# A minibinder against a Bryobacteraceae tetratricopeptide repeat protein

Target sequence: MSRLEAVRALVAQDPTNSRIRFMLCMEYLGASDWQQAVSELKELLARDANYVAAYYQAGRASEELGEEDAARAFYRDGIDAARRTGDAHALSELQAALDILG

Starting binder: LLELVEKFGNPDDVTLEDAQELLREFREAAELSEEARELAQELFEAMAIIALSNMGMPPKGFDVEETAEEFREKLEELKEALEEA

The predicted pose of the binder on its target:
Amino acid sequence: MSRLEAVRALVAQDPTNSRIRFMLCMEYLGASDWQQAVSELKELLARDANYVAAYYQAGRASEELGEEDAARAFYRDGIDAARRTGDAHALSELQAALDILG
Amino acid sequence: LLELVEKFGNPDDVTLEDAQELLREFREAAELSEEARELAQELFEAMAIIALSNMGMPPKGFDVEETAEEFREKLEELKEALEEA
């Protein structure tokens, strides 16, 4: 059984679990399946706006797709989420990504 | 649920079946405090990560050592919450 198959099974068993769905998103990112990754990350964030790590990954995937406006929006929303949750490391990382993108 | 949770201890022994059994057990529990339900959910998440790592398939984007510490913490918190019920 592959890692992707195991992660899909976990998602199927607990489909609204943000952390489990984030595992699936990371599998798509590792496979350079940027569009599928963004699609899954959007679904995750619609359910859990405070899942800060998802914003950074969605922004990165959007950059790979050449969607710079989408990437900026993810990074900005992620900064807001990092502030809400008190995640200073994530805030710094998201701000740096946004600054680079311009 | 407490009886199942008391069997867990060493993250190196965690299997995917263990995580799946925990998920089923706390979903089927008739009366579970909100605190215990949240702890059981978090424990399931940690066990899933650890189980995949024990199978040689550590999930991407997760730190297994930090998760093992989380597993130990949530396990103790869940036991305490269940004993109070």
């Amino acid at each position: 059984m592959s890692r992707l198959e195991a992660v899909r099974a976990l998602v199927a068993q607990d489909p609204t679990n943000s952390r489990i769905r984030f595992m699936l998103c990371m599998e798509y990112l590792g496979a350079s399946d940027w569009q599928q990754a963004v699609s899954e990350l959007k679904e995750l964030l619609a359910r859990d706006a405070n899942y800060v790590a998802a914003y950074y990954q969605a922004g990165r995937a959007s950059e790979e797709l050449g969607e710079e406006d989408a990437a900026r929006a993810f990074y900005r929303d992620g900064i807001d989420a990092a502030r809400r949750t008190g995640d200073a490391h994530a805030l710094s990382e998201l701000q740096a990504a946004l600054d680079i993108l311009g | 649920l407490l009886e199942l949770v008391e069997k867990f201890g060493n993250p190196d022994d965690v299997t995917l079946e263990d995580a799946q059994e925990l998920l089923r057990e706390f979903r089927e529990a008739a009366e579970l405090s909100e605190e215990a339900r949240e702890l059981a959910q978090e424990l399931f998440e940690a066990m899933a990560i650890i189980a995949l790592s024990n199978m040689g398939m550590p999930p991407k984007g997760f730190d297994v050592e930090e998760t093992a510490e989380e597993f130990r913490e949530k396990l103790e918190e869940l036991k305490e919450a269940l004993e109070e019920a």

All structures and effects on binding described here are computed, not measured.

## Binder helices 2 and 3 and the following loop

The first design puts lysine in place of both Arg27 and Gln41, tyrosine in place of Lys60 and serine in place of Ala85. Arg27 pairs with target Asp14, Gln41 hydrogen-bonds to it, Lys60 lies against the like-charged target Arg3, and Ala85 makes no steady contact. The design ranks higher, and all four mutations are kept. Tyr60 hydrogen-bonds to target Arg3 and packs on Met26, Glu27 and Gly30. Less repulsion and more packing may outweigh the bonds lost to Asp14, though no mutation is isolated.

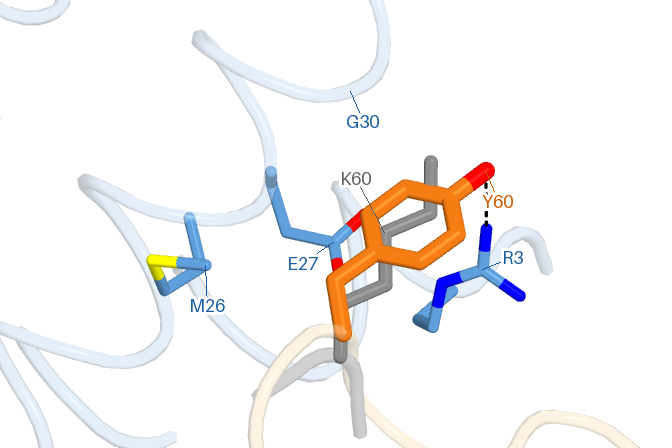
Tyrosine in place of Lys60 near target Arg3, Met26, Glu27 and Gly30, with the old side chain gray, the new one orange and target residues blue. These views use one predicted model apiece and draw its polar contacts as dashes; the description keeps to bonds found in a majority of the models.

Next come tryptophan in place of Leu16, aspartate in place of Glu45, serine in place of Ala48 and lysine in place of Leu52. Leu16 and Ala48 rest on target Leu10, which Leu52 grazes, while Glu45 bonds to target Asn17 and Arg19. Computed binding drops sharply, and no reliable pose emerges. Added bulk and polarity around a hydrophobic patch could be responsible, as could the shorter acid.

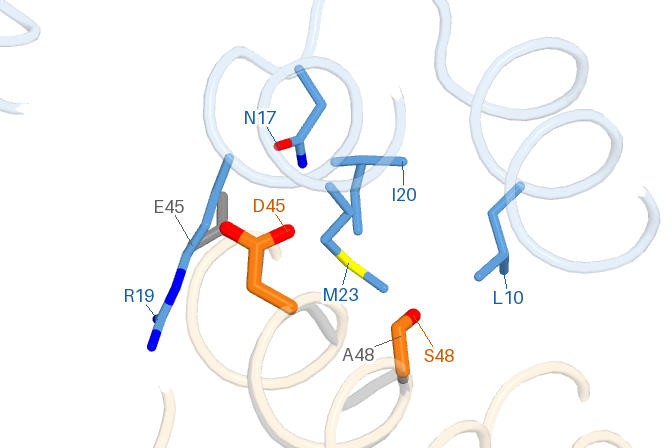
Aspartate in place of Glu45 and serine in place of Ala48, overlaid on the earlier pose near target Leu10, Asn17 and Arg19.

Another design has asparagine in place of Asp13, lysine in place of Leu23, glutamine in place of Met55 and glutamate in place of Tyr60. Besides the Tyr60 contacts, Leu23 packs on target Gln13 and Asp14 and Met55 grazes target Met1; binder Asp13 makes no steady contact. The calculation strongly disfavors it. Glu60 forms a salt bridge with target Arg3, but Lys23 leaves Gln13 and binder Phe44 leaves Leu10. The new charge pair apparently cannot offset the lost packing.

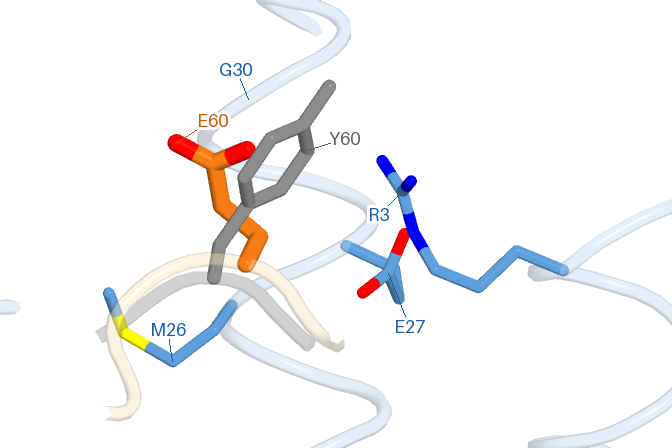
Glutamate in place of Tyr60, with target Arg3, Met26, Glu27 and Gly30.

## Around the target's Met23 and Arg19

Valine in place of Ile49 shortens a helix 3 side chain that packs on target Met23. This design ranks lower. Val49 hardly reaches the methionine, and binder Ala48 comes off target Leu10, suggesting a looser hydrophobic fit.

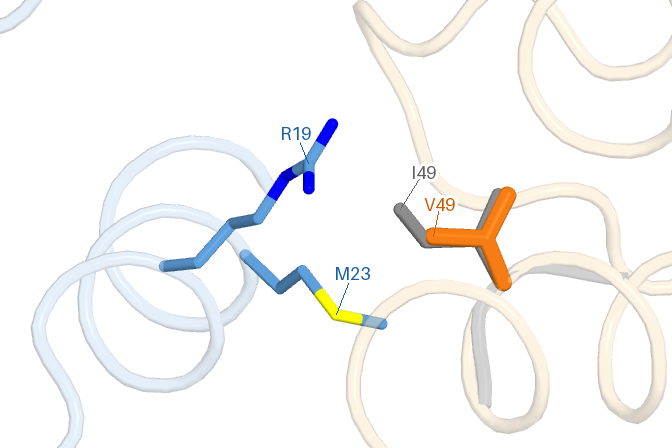
Valine in place of Ile49, with target Arg19 and Met23.

Alanine in place of Thr67 alters a helix 4 residue that only brushes target Arg19. Computed binding goes up, making this the best design so far. Ala67 has no steady contact, and the packing of binder Ala48 and Ile49 lapses here too, so contacts do not explain the gain and that lapse cannot fully explain the valine result. Alanine's preference for helices may help.

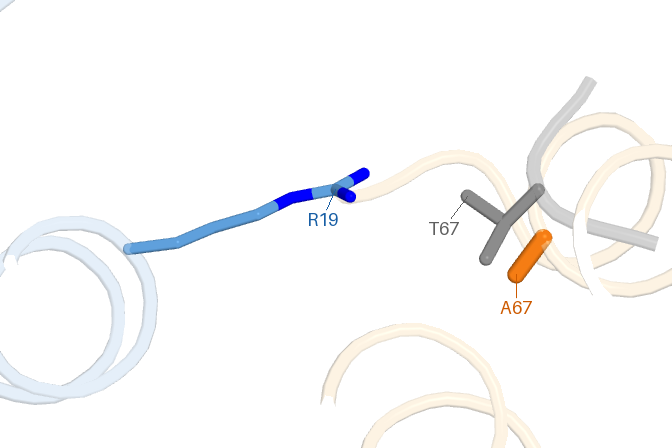
Alanine in place of Thr67, with target Arg19.

Glutamate in place of Pro59 changes a loop residue that sits on target Met23. The design ranks far lower. Glu59 finds no partner, and binder Met57 loses target Ser2 and Arg3, although the helices gain some packing. Proline probably supplies both a nonpolar surface and the stiffness to position the loop.

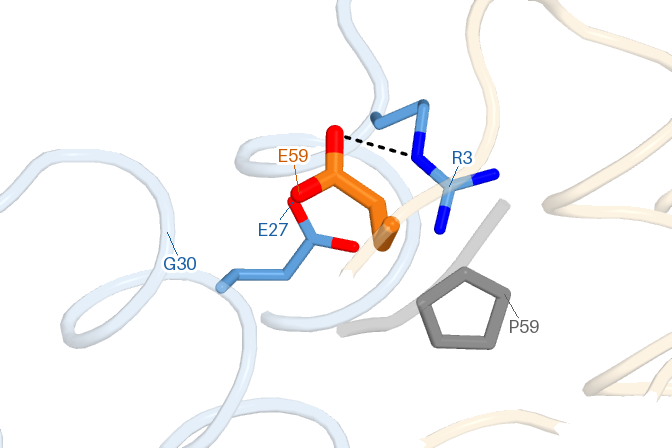
Glutamate in place of Pro59, with the earlier binder overlaid on the new pose near target Arg3, Glu27 and Gly30.

## The target's Leu10 and Phe22 patches

The next design combines threonine in place of Phe44, glutamate in place of Met55, leucine in place of Met57 and tyrosine in place of Phe62. On the target, Phe44 covers Leu10, Asp14 and Ile20, Met55 grazes Met1, Met57 touches Ser2 and Arg3, and Phe62 covers Phe22, Met23 and Met26. Computed binding falls steeply. Thr44 only skims Ile20, Leu57 loses Ser2 and Tyr62 loses Phe22, so thinner packing across the interface is a likely cause.

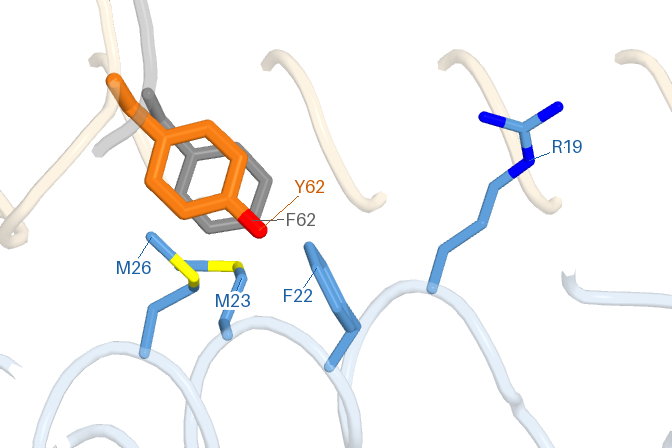
Tyrosine in place of Phe62, with target Arg19, Phe22, Met23 and Met26.

Lysine in place of both Gln20 and Ala68 comes with aspartate in place of Glu34 and methionine in place of Phe62. Gln20 hydrogen-bonds to target Gln13, Phe62 fills its hydrophobic patch, and the other two face no steady partner. The ranking is essentially unchanged, and the mutations are not kept. Lys20 packs without the hydrogen bond, while Met62 retains target Phe22, Met23 and Met26, suggesting that this patch does not require a ring.

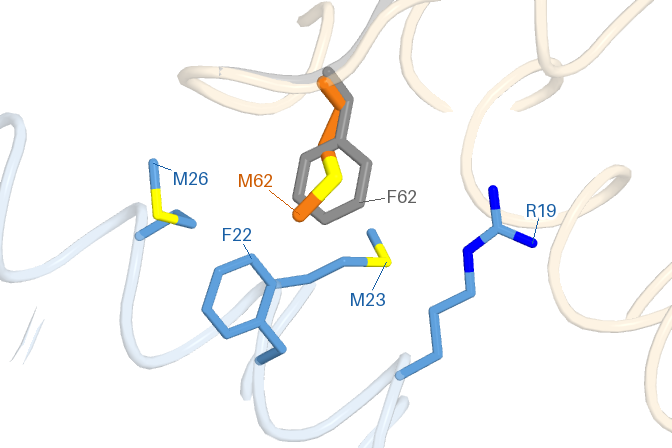
Methionine in place of Phe62, with target Arg19, Phe22, Met23 and Met26.

Tyrosine in place of Phe62 returns, with phenylalanine in place of Lys27, glutamine in place of Met55 and alanine in place of Pro58. Lys27 now bonds to target Asp14 and the Gln13 backbone, while Met55 and Pro58 brush target Met1 and Arg3, respectively. This combination is heavily disfavored. Phe27 cannot make those polar bonds, and Tyr62 again leaves target Phe22, this time hydrogen-bonding to the Met23 backbone. Either loss may contribute.

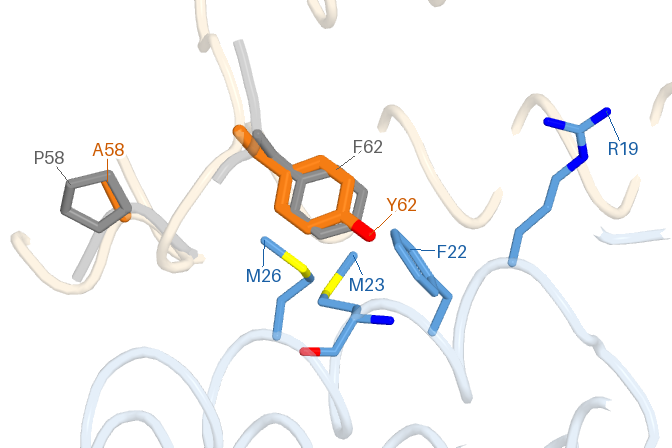
Tyrosine in place of Phe62 and alanine in place of Pro58, with target Arg19, Phe22, Met23 and Met26.

Leucine in place of Phe44 and aspartate in place of Glu45 alter neighbors that cover target Leu10 and bond to target Arg19. They come with lysine in place of Pro58, near target Arg3, and methionine in place of Phe62, on target Phe22. The design ranks far lower and has no dependable pose. Since Met62 is tolerated earlier, the shorter helix residues or the lost proline are likelier causes.

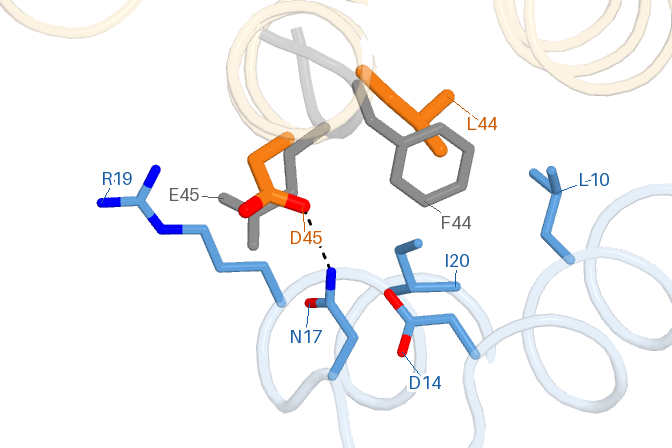
Aspartate in place of Glu45 and leucine in place of Phe44, with target Leu10, Asp14, Asn17, Arg19 and Ile20.

## Binder helices 2 and 3 and the target's Asp14 to Arg19

Tyrosine in place of Phe26, alanine in place of Glu28 and valine in place of Ile50 all change residues with no steady target contact. The calculation favors this design, which becomes the best so far. Tyr26 just reaches target Asp14, and the others stay clear. So light a touch explains little; effects within the binder are possible.

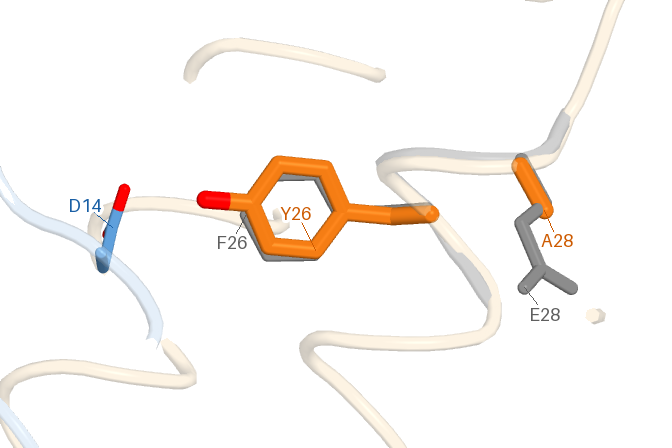
Tyrosine in place of Phe26 and alanine in place of Glu28, with target Asp14.

A further design puts glutamine in place of Phe44, Glu45 and Met57, and asparagine in place of Pro59. The old residues contact target Leu10, Arg19, Arg3 and Met23, respectively, among others. Computed binding goes far down, leaving no trustworthy pose. Neutral amides presumably replace neither the nonpolar surfaces nor the charge.

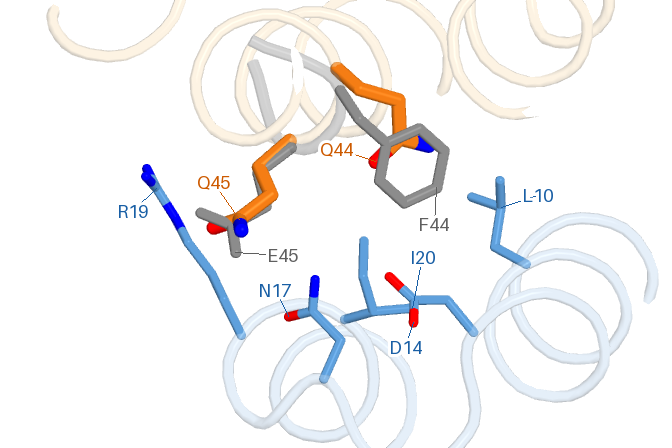
Glutamine in place of both Glu45 and Phe44, with target Leu10, Asp14, Asn17, Arg19 and Ile20.

Next are tyrosine in place of both Glu45 and Ile49, arginine in place of Tyr60 and leucine in place of Glu70. Both glutamates pair with target Arg19, Ile49 packs on target Met23, and Tyr60 lies on target Met26 and Gly30. The design ranks much lower. The new tyrosines pack on Met23, but both salt bridges to Arg19 disappear. Arg60 pairs with target Glu27 yet brings positive charge back beside Arg3, so poorer charge matching is plausible.

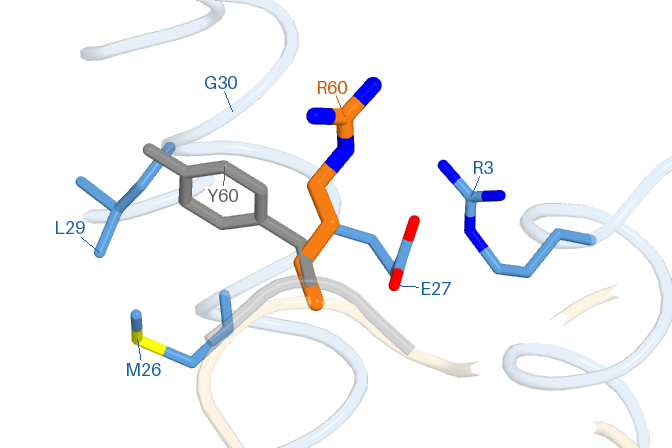
Arginine in place of Tyr60, with target Arg3, Met26, Glu27, Leu29 and Gly30.

Serine in place of Glu45, glycine in place of Pro59 and lysine in place of Tyr60 change a partner of target Arg19 and the loop residues on target Met23 and Met26. The calculation strongly disfavors them and settles on no clear pose. A missing acid, a floppier loop and renewed positive charge could each contribute.

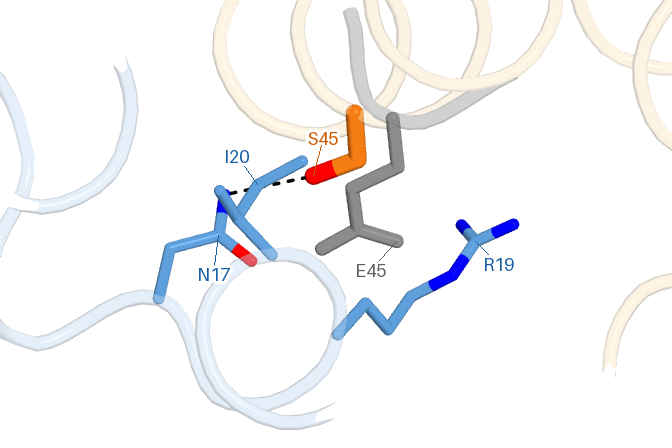
Serine in place of Glu45, with target Asn17, Arg19 and Ile20.

## The target's Gln13 edge and the binder loop

The following design has valine in place of Leu16, arginine in place of Leu23, methionine in place of Tyr26 and tryptophan in place of Tyr60. On the target, Leu16 touches Leu10, Leu23 lies on Gln13 and Asp14, Tyr26 grazes Asp14, and Tyr60 covers Met26 and Gly30. Computed binding declines sharply. Arg23 pairs with Asp14 while binder Lys27 loses that bridge, so it may merely trade one pairing for another. Trp60 packs on target Arg3 and Met26 but leaves Glu27 and Gly30.

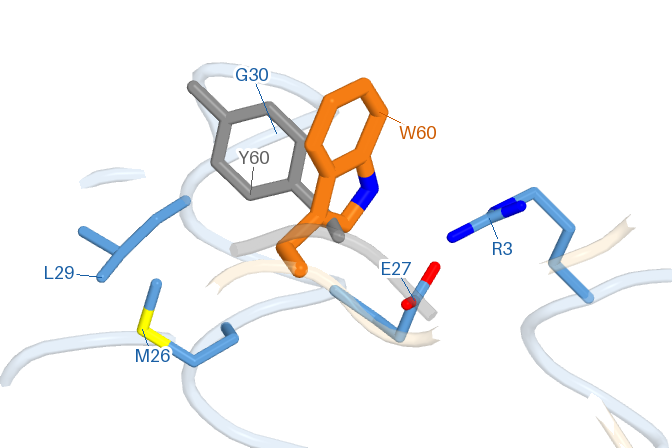
Tryptophan in place of Tyr60, with target Arg3, Met26, Glu27, Leu29 and Gly30.

Arginine in place of Gln20 accompanies tyrosine in place of both Phe44 and Glu45. Gln20 bonds to target Gln13, Phe44 covers target Leu10, Asp14 and Ile20, and Glu45 bonds to target Asn17 and Arg19. This design ranks lower. Arg20 and Tyr45 pack but lose the polar bonds, and Tyr44 keeps only Ile20. The ring at 45 may partly compensate, since a pose survives here but not in designs with shorter or uncharged polar replacements such as aspartate and serine.

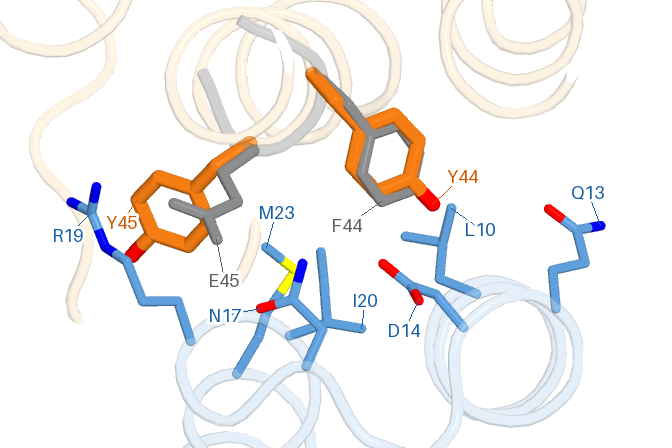
Tyrosine in place of both Phe44 and Glu45, with target Leu10, Gln13, Asp14, Asn17, Arg19, Ile20 and Met23.

Another combination is tyrosine in place of Leu23, lysine in place of Ile49, arginine in place of Tyr60 and aspartate in place of Glu70. The old residues contact target Gln13, Met23, Met26 and Arg19, respectively. It is strongly disfavored. Tyr23 gains a hydrogen bond to the Gln13 backbone, but Arg60 retains only Met26. Lys49 sets a like charge beside Arg19 while Asp70 falls short of it, probably a costly pairing of changes.

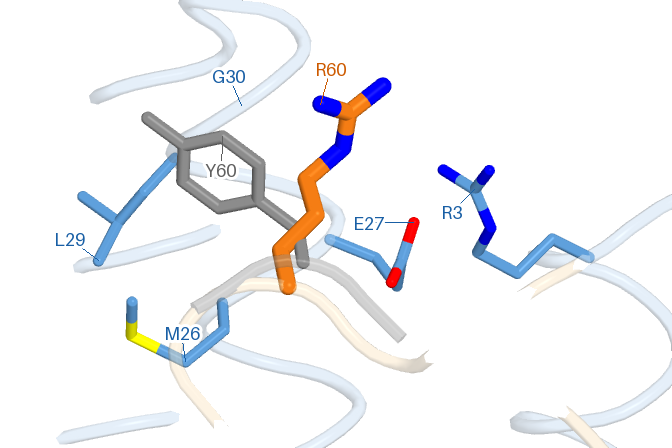
Arginine in place of Tyr60, with target Arg3, Met26, Glu27, Leu29 and Gly30.

Glutamate in place of Gln20, arginine in place of Lys41 and tyrosine in place of Glu70 alter a hydrogen bond to target Gln13, a light touch on target Asn17 and a salt bridge to target Arg19. Computed binding goes down. Glu20 and Arg41 preserve their contacts, but Tyr70 makes none and binder Glu45 also loses its salt bridge. Leaving Arg19 unpaired is the likeliest cost.

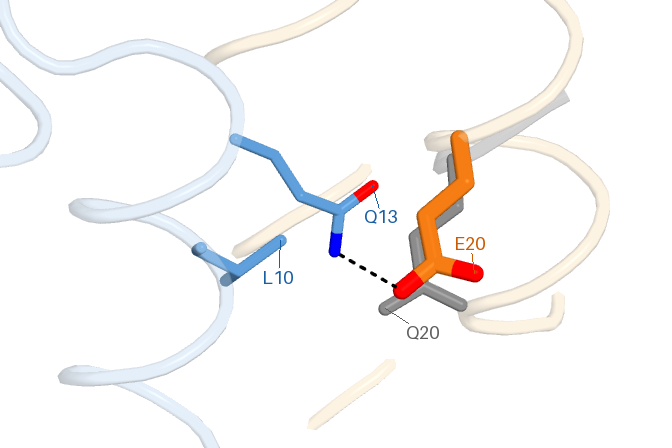
Glutamate in place of Gln20, with target Leu10 and Gln13.

Isoleucine in place of Leu23 reshapes a side chain lying on target Gln13 and Asp14. The design ranks lower. Ile23 touches the same residues, but binder Phe44 loses Asp14 as other contacts form. The contacts give no clear explanation, though branching near the backbone may suit this helix less well.

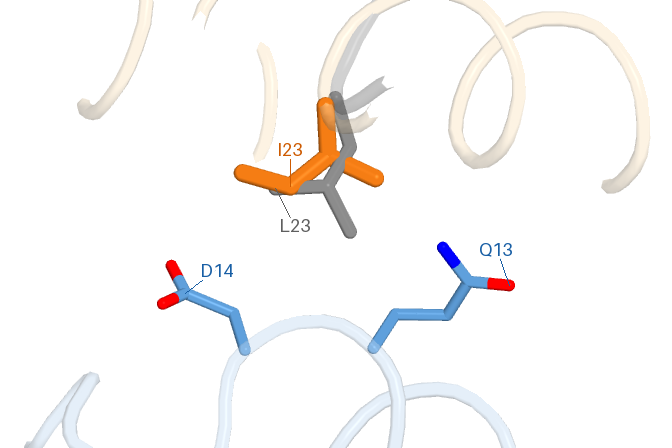
Isoleucine in place of Leu23, with target Gln13 and Asp14.

## The whole interface

The best design overall carries Tyr26, Lys27, Ala28, Lys41, Val50, Tyr60, Ala67 and Ser85. It ranks far higher than the starting binder, and its interface is predicted with confidence.

Final binder: LLELVEKFGNPDDVTLEDAQELLREYKAAAELSEEARELAKELFEAMAIVALSNMGMPPYGFDVEEAAEEFREKLEELKEALEES

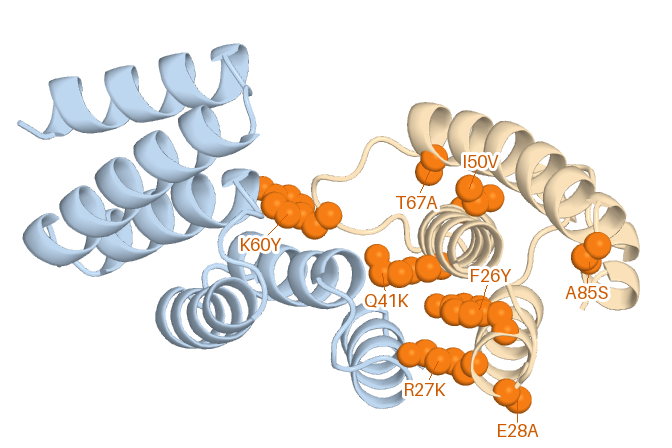
The final complex, with the target pale blue, the binder pale orange and side chains that differ from the start as orange spheres.

The predictions favor nonpolar cover over the target's Leu10, Ile20, Phe22, Met23 and Met26. Binder Leu16 and Phe44 supply it on one side, and Ile49, Pro59 and Phe62 on the other, with methionine apparently acceptable at 62. In the loop, Met57 rests on target Ser2 and Arg3, and tyrosine at 60 fares better than the charged residues or tryptophan tried there.

At the polar edge, the calculation favors glutamates at binder positions 45 and 70 for target Arg19, a positive residue at 27 for target Asp14, and leucine at 23 along target Gln13. The hydrogen bond from binder Gln20 seems less essential.

The predictions argue against positive charge near target Arg3 or Arg19, shortening or removing the acids, and making the hydrophobic contacts smaller or polar. Much of this rests on combined mutations; only the preferences for Leu23, Ile49, Pro59 and Ala67 come from single ones.